The target is a bacterial DUF2200 domain-containing protein.

Target sequence: MAGHRIFGTPVAAVYPHYLAKVERKGHTKAELDTVIEWLTGFDDRALAQHLADETSFEDFFAAAHLNPNAPLITGVICGVRIEELEDPLMRQIRYLDKLVDEVAKGRPMAKVLRTT

Starting nanobody: QVQLVETGGGLVQPGGSLRLSCTASGFSLDLFYMRWVRQAPGKGLEWLSGIFFWIGDETYADSVKGRFTISRDNAKNTLYLQMNSLQPDDTAVYFCAAQSIYGALRSGRPGVADYWGQGTQVTVSS

Predicted starting complex, target first:
């Protein structure tokens, strides 16, 4: 199945918008990178390299070691209910979108970074 | 056919309010940075507000901050501008503009976008 255009989009094309969203609400790049790294298993160096290489969302999540608690990320983001998404890649992208929104809204990091 | 259509312009008294809509047909706004831009009589284009449709983050020019509110409805493929406390110097043709976030130059310049609406006239006069 041909996927949504976001799948072939460089993460670096969207990352500045994630950063602007959290910073307008008084939150930091460090907080943003923390949630990305929690979700994907990347460290700072790997994240920076993916941004510099303009890695697509599809390749970014294919290279990731998705946090096993990612399925605890539920609810609505941008009009979409995450647990109803059938495409695994779209679900992973919406996990990231949801975490970024929670940082921007000031949710405590201990709650954003899901635990059992 | 790809097009953006603005509606909601008209004549309003000073202090009044208007809500503009911009609906896209023939393409999805999901991966577009959307903007409202205006052109007053005899003036150049002035950027007012922008929003990245995917995540909904909003930006505003200082001249309209606090009076204008940009919003979107992804399901309706529609961009909005709520304009409050309108004054005579808000009289202009208002345009929505769409710029793809990938594969093309992204610019904050008011005259640069992939698609433009035809504009809707807003006139603020007693």
């Amino acid at each position: 199945m041909a996927g949504h255009r976001i799948f072939g989009t460089p993460v670096a094309a969207v990352y500045p918008h994630y950063l602007a969203k959290v910073e307008r609400k008084g939150h930091t790049k460090a907080e943003l990178d923390t949630v990305i790294e929690w979700l994907t298993g990347f460290d700072d160096r790997a994240l920076a390299q993916h941004l510099a290489d303009e890695t697509s969302f599809e390749d970014f999540f294919a290279a990731a070691h998705l946090n096993p608690n990612a399925p605890l990320i539920t609810g609505v983001i941008c009009g979409v209910r995450i647990e109803e998404l059938e495409d695994p890649l779209m679900r992973q992208i919406r996990y990231l979108d949801k975490l970024v929104d929670e940082v921007a809204k000031g949710r405590p990091m201990a709650k954003v970074l899901r635990t059992t | 056919q790809v097009q953006l259509v603005e509606t909601g312009g008209g004549l309003v008294q000073p202090g009044g309010s208007l809500r503009l809509s911009c609906t896209a047909s023939g393409f999805s706004l999901d991966l577009f940075y959307m903007r409202w831009v205006r052109q007053a009589p005899g003036k150049g284009l002035e950027w007012l507000s922008g929003i990245f449709f995917w995540i909904g983050d909003e930006t505003y020019a200082d001249s309209v901050k606090g009076r204008f509110t940009i919003s979107r409805d992804n399901a309706k493929n529609t961009l909005y501008l709520q304009m409050n406390s309108l004054q005579p110097d808000d009289t202009a043709v208002y345009f929505c503009a769409a710029q793809s976030i990938y594969g093309a130059l992204r610019s904050g310049r008011p005259g640069v976008a992939d698609y433009w609406g035809q504009g809707t006239q807003v006139t603020v006069s007693s």

Every structure and change in binding described here is a computed prediction, not a measurement.

The first variant puts serine in place of the binder's Phe52, tyrosine in place of Ile55 and methionine in place of Ile101 (numbering runs sequentially along each chain). In CDR2, Phe52 rests on target Val14 and His17, while Ile55 lies against His17, Tyr18 and Lys21. Ile101, in CDR3, only grazes the target. The variant ranks far worse than the parent sequence, the best design so far. No reliable binding pose emerges, so the damage cannot be assigned to any one edit.

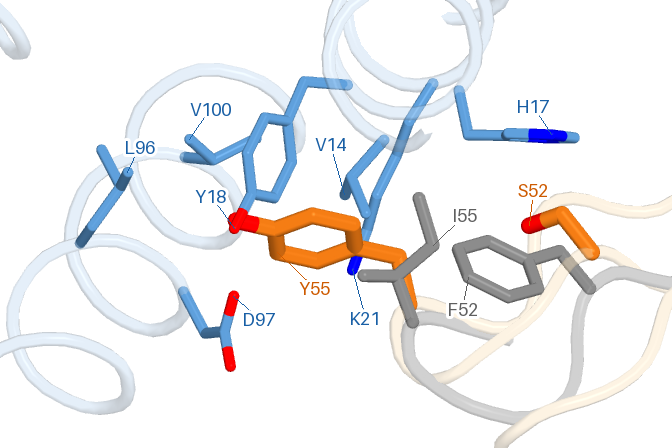
Tyrosine in place of Ile55 and serine in place of Phe52, overlaid on the parent's pose near target Val14, His17, Tyr18 and Lys21, with old side chains gray, new ones orange and target residues blue. Here and below, any dashes link polar atoms that lie close in one sampled model; the text follows the consensus of the predictions, so the two can differ.

The next variant has arginine in place of Tyr33, serine in place of Phe52 and arginine in place of Glu58. Tyr33 skims target His17, Phe52 covers Val14 and His17, and the backbone of Glu58 hydrogen-bonds to target Arg24. The combination is predicted to be very harmful. The nanobody cannot be placed with confidence, and suspicion falls on the recurring serine, though it is never tested alone.

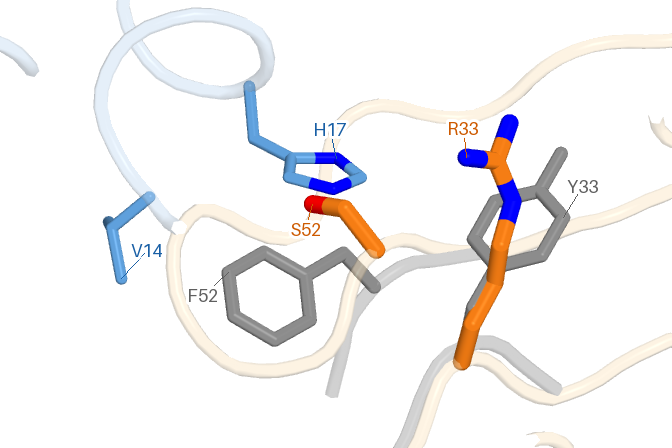
Serine in place of Phe52 and arginine in place of Tyr33, overlaid on the parent's pose beside target Val14 and His17.

Glutamine in place of Phe52 now comes with alanine in place of Trp54 and methionine in place of Arg106. Phe52 meets target Val14 and His17, and Arg106 has no lasting partner. Trp54 nestles among target His4, Ile6, Met90 and Arg94 and hydrogen-bonds to Asp97. These edits are predicted to destabilize the complex greatly. There is no dependable pose, but removing two aromatic rings at once plausibly costs too much buried surface.

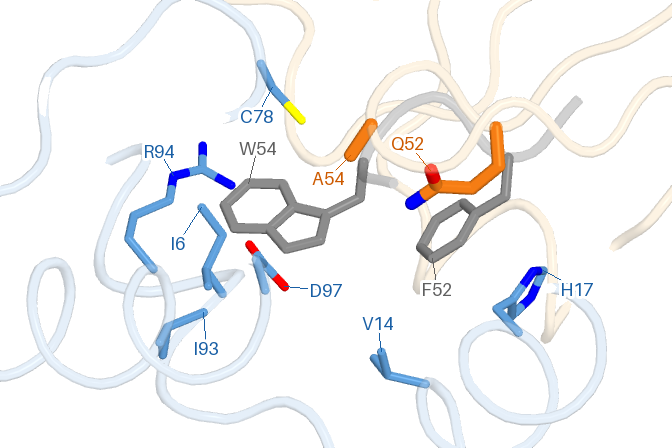
Alanine in place of Trp54 and glutamine in place of Phe52, with target Ile6, Val14, His17, Arg94 and Asp97.

A single edit, valine in place of Trp54, changes the residue lodged among target His4, Ile6, Met90 and Arg94. It ranks worse. Valine touches Ile6 and bonds to Arg94 through its backbone, but loses the wider packing and the hydrogen bond to Asp97. Elsewhere, binder Phe52 leaves target Val14 and binder Leu105 reaches target Pro16. Valine probably offers too little surface here, and it lacks the indole's hydrogen-bond donor.

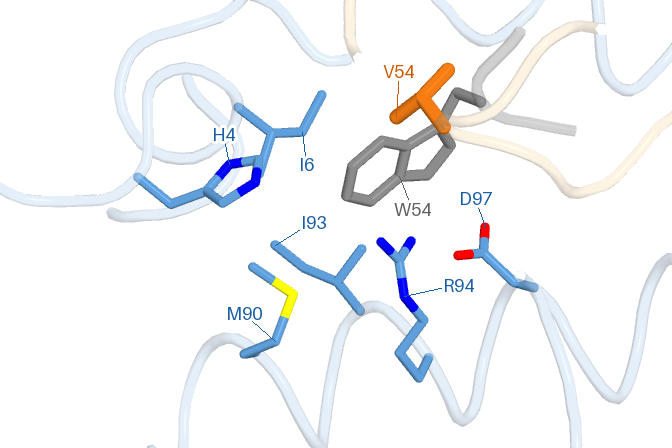
Valine in place of Trp54, among target His4, Ile6, Met90, Arg94 and Asp97.

Serine in place of Tyr33 is paired with proline in place of Ile55. Tyr33 lightly touches target His17, whereas Ile55 contacts His17, Tyr18 and Lys21, with a backbone hydrogen bond to that lysine. The pair ranks far worse and yields no trustworthy pose. Proline restricts the backbone and may distort CDR2, although the serine could also contribute.

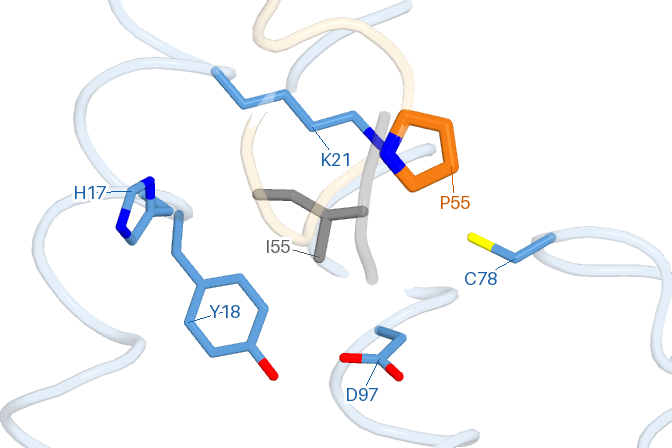
Proline in place of Ile55, overlaid on the parent's pose near target His17, Tyr18 and Lys21.

Another pair puts valine in place of Tyr33, at the fringe of target His17, and aspartate in place of Gly56, which has no consistent contact. This is predicted to be helpful, and both edits enter the parent sequence. Val33 still only brushes His17, but Asp56 now lies against target Cys78. Binder Trp54 adds contact with target Ile93 and a backbone hydrogen bond to Arg94. A side chain at position 56 may settle the loop against the target, though neither edit is tested separately.

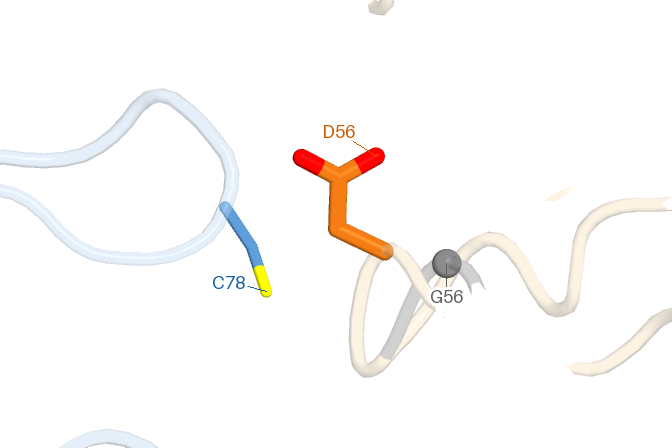
Aspartate in place of Gly56, beside target Cys78.

On this new parent come glutamate in place of Phe52, tyrosine in place of Trp54 and arginine in place of Ala104. Phe52 leans on target His17, which Ala104 just reaches, and Trp54 occupies the patch around target Ile6, Met90 and Ile93. The result is predicted to be severely harmful. No convincing pose remains; a buried charge at 52, a smaller ring at 54 and crowding at 104 are all possible causes.

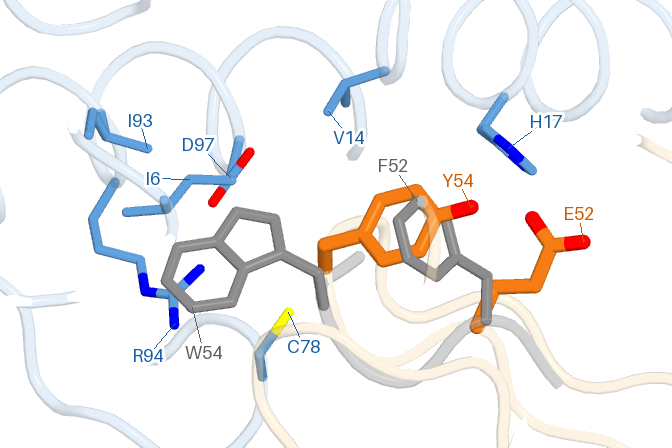
Tyrosine in place of Trp54 and glutamate in place of Phe52, with target Ile6, His17, Ile93, Arg94 and Asp97.

Threonine in place of Gln99 alters a CDR3 residue with no regular target partner. The edit is predicted to be harmless but brings no gain, so the parent sequence stays. Threonine makes no lasting contact either, which probably explains the tolerance, even though binder Asp56 slips away from target Cys78.

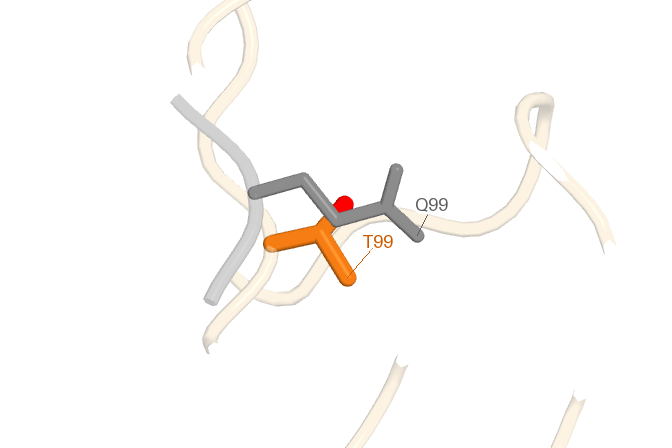
Threonine in place of Gln99, with no target residue near enough to show.

The following variant carries glutamine in place of Asp57 and serine in place of Arg106. Asp57 rests against target Lys21 and forms a salt bridge with Arg24, while Arg106 grazes target Glu54. It ranks worse. Gln57 touches target Ala20 and Lys21 and hydrogen-bonds to the lysine's backbone, and Ser106 skims target His17, but the salt bridge is gone. A neutral amide likely suits this basic patch less than a carboxylate, although the serine may share responsibility.

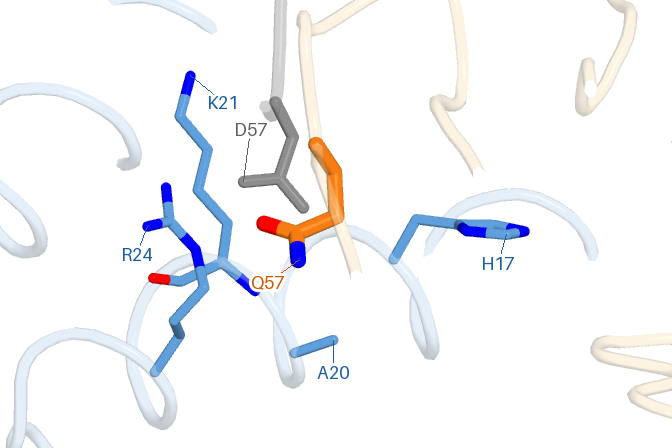
Glutamine in place of Asp57, near target Ala20, Lys21 and Arg24.

In CDR1, aspartate in place of Leu31 changes a side chain lying across target Arg5 and Ile6. This is predicted to destabilize the complex. Asp31 gains a salt bridge with Arg5 but gives up Ile6, and binder Trp54 loses target Ile93 and its hydrogen bond to Asp97. Fresh contacts from binder Asp56 and Leu105 do not make up the difference. Nonpolar packing here seems to be worth more than a new charge pair.

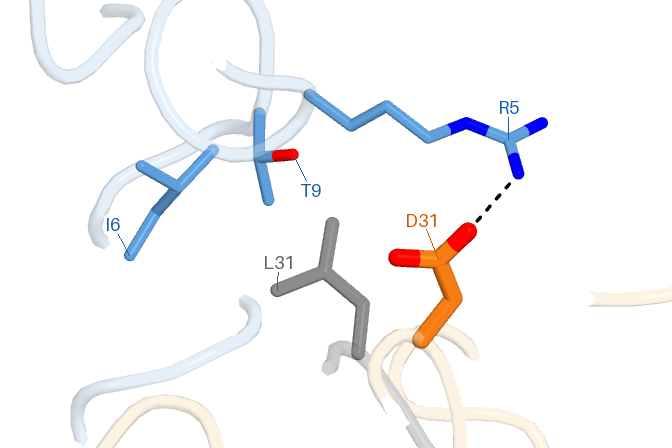
Aspartate in place of Leu31, with target Arg5, Ile6 and Thr9.

Next come tyrosine in place of Phe52, alanine in place of Trp54 and tyrosine in place of Thr59. On the target, the old residues touch His17, the patch around Ile6 and Met90, and Arg24, respectively. The variant ranks about level with the parent sequence and is not kept. The tyrosines preserve the His17 and Arg24 contacts, while Ala54 retains only the backbone bond to target Arg94. Binder Leu31 loses target Arg5, but binder Asp56 gains packing with target Ile77 and hydrogen bonds with Lys21 and Cys78. These gains or the tyrosines may offset the missing indole.

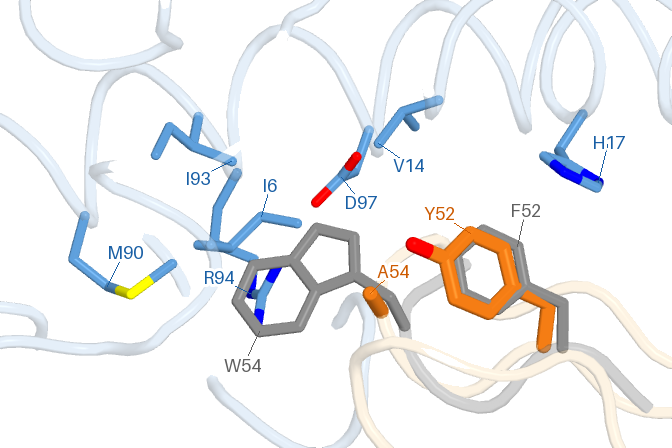
Alanine in place of Trp54 and tyrosine in place of Phe52, with target Ile6, His17, Met90 and Arg94.

Valine in place of Trp54 returns on the current parent, where the tryptophan contacts target His4, Ile6, Met90, Ile93, Arg94 and Asp97. The edit is predicted to be harmful. Valine keeps only Ile6 and the backbone bond to Arg94. Binder Asp56 gains the same contacts as in the preceding variant, so these alone seem unable to replace the indole. The difference may lie in that variant's tyrosines, or in alanine fitting better than branched valine.

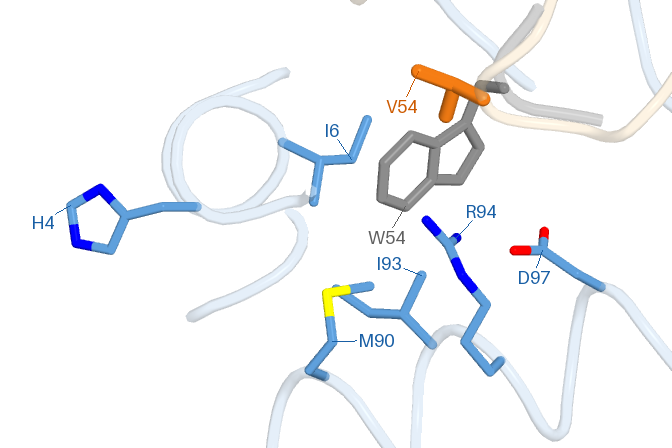
Valine in place of Trp54, surrounded by target His4, Ile6, Met90, Ile93, Arg94 and Asp97.

Arginine in place of Tyr102 exchanges a CDR3 ring that sits on target Thr9 and Pro10 and hydrogen-bonds to the threonine. It ranks better and joins the parent sequence. Arg102 trades those contacts for a hydrogen bond to the backbone of target Gly8, while binder Leu105 gains target Pro10, Ala12 and Glu54. The long, flexible side chain may let CDR3 settle more closely.

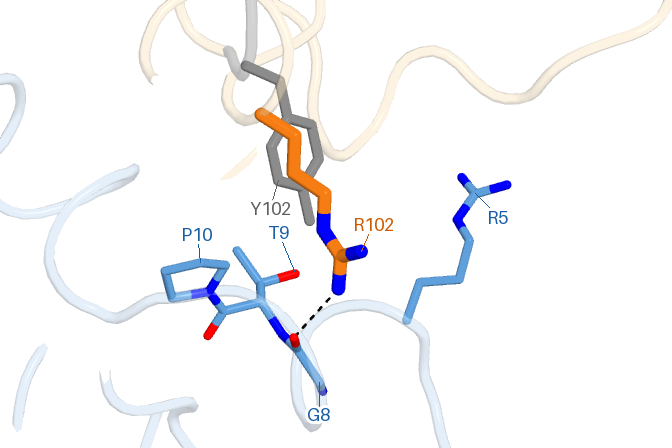
Arginine in place of Tyr102, near target Arg5, Gly8, Thr9 and Pro10.

Tyrosine in place of Phe32 adds a hydroxyl to a CDR1 residue that makes no sustained contact. Predicted binding is essentially unchanged, and the edit is left behind. Tyr32 does not engage the target either, so the hydroxyl presumably has nothing to gain.

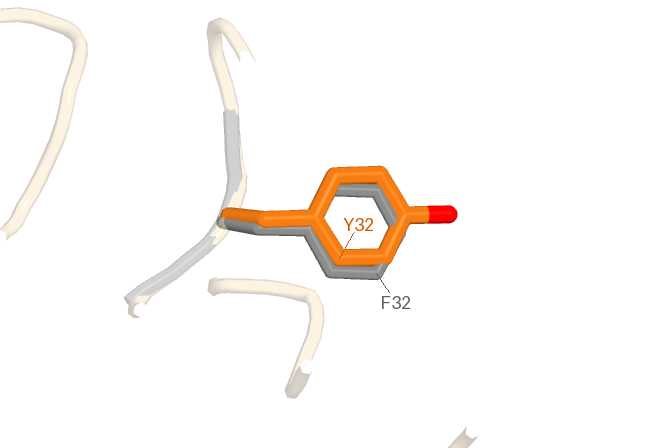
Tyrosine in place of Phe32, with no target residue within drawing range.

Threonine in place of Phe52 is combined with valine in place of Phe53 and leucine in place of Ile101. Phe52 contacts target Val14 and His17, Phe53 has no stable partner, and Ile101 touches target Ala13. The set is predicted to stabilize the complex, and all three edits are carried forward. Thr52 keeps His17, which Leu101 now engages through both packing and a backbone hydrogen bond. Binder Arg102 swaps target Gly8 for a salt bridge with Glu54, and binder Leu105 moves from target Pro10 and Ala12 to Pro16 and His17. A smaller residue at 52 may make room for CDR3, but size alone is no explanation, since the variants with serine there rank far worse. The credit belongs to the combination.

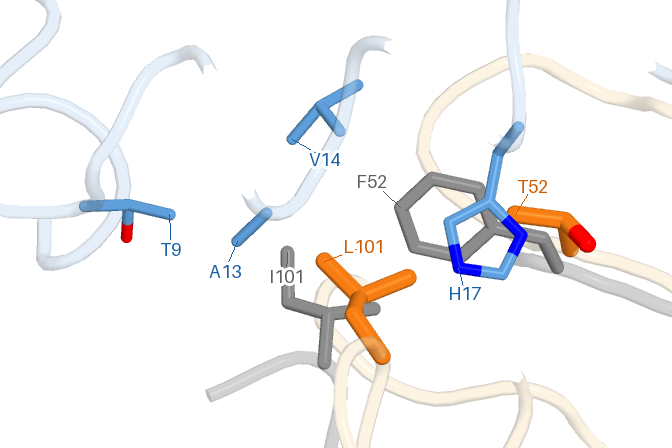
Leucine in place of Ile101 and threonine in place of Phe52, with target Ala13, Val14 and His17.

Another variant has asparagine in place of Gly103, alanine in place of Leu105 and threonine in place of Gly108. Neither glycine steadily touches the target, while Leu105 lies over target Pro16 and His17. The edits are predicted to be harmless, without benefit, and are not adopted. Ala105 holds only Pro16, and the other new residues find no partners, suggesting that the leucine's reach to His17 is dispensable.

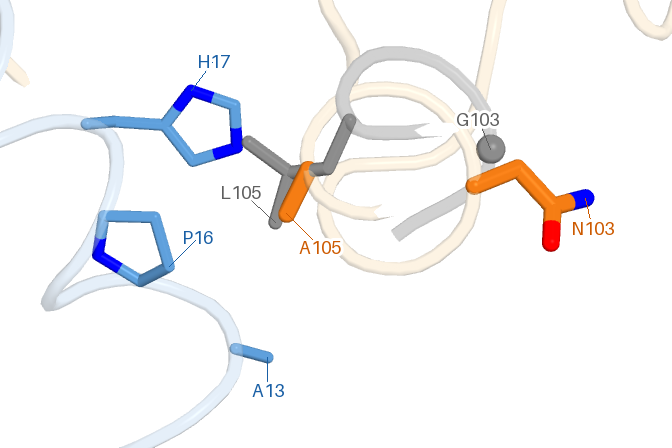
Alanine in place of Leu105 and asparagine in place of Gly103, near target Ala13, Pro16 and His17.

The best design overall carries Val33, Thr52, Val53, Asp56, Leu101 and Arg102. It ranks far better than the starting nanobody, and its interface is predicted with confidence.

Final sequence: QVQLVETGGGLVQPGGSLRLSCTASGFSLDLFVMRWVRQAPGKGLEWLSGITVWIDDETYADSVKGRFTISRDNAKNTLYLQMNSLQPDDTAVYFCAAQSLRGALRSGRPGVADYWGQGTQVTVSS

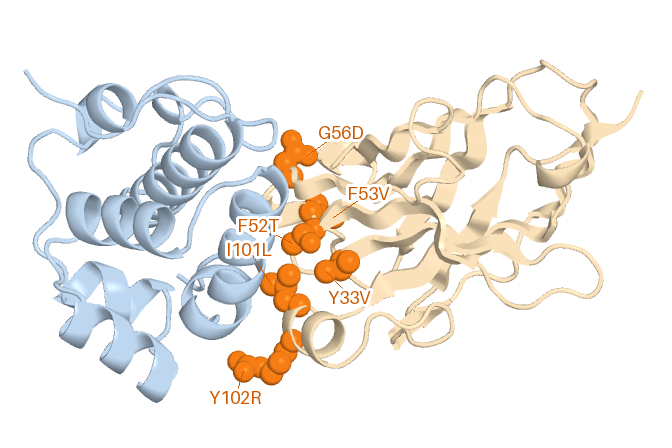
The whole final complex, with the target pale blue, the binder pale orange and side chains that differ from the start as orange spheres.

Against this target, the predictions favor a binder anchored by CDR2. Tryptophan at 54 covers target His4, Ile6, Met90, Ile93 and Arg94 and hydrogen-bonds to Asp97, supported by a nonpolar leucine at 31 on target Arg5 and Ile6. Isoleucine at 55 lies along target His17, Tyr18 and Lys21. Aspartate at 56 reaches target Cys78, and an acidic residue at 57 complements target Lys21 and Arg24. Around target His17, the preferred arrangement is threonine at 52 with leucine at 101, accompanied by valine at 53. Arginine is favored over tyrosine at 102, where it can pair with target Glu54.

The predictions argue against valine at binder position 54 and aspartate at 31. Less certainly, because these edits come in combinations, they disfavor proline or tyrosine at 55, loss of the charge at 57, and serine, glutamine or glutamate at 52. Binder positions 32, 99, 103, 105 and 108 tolerate the edits tried, with no predicted gain in binding.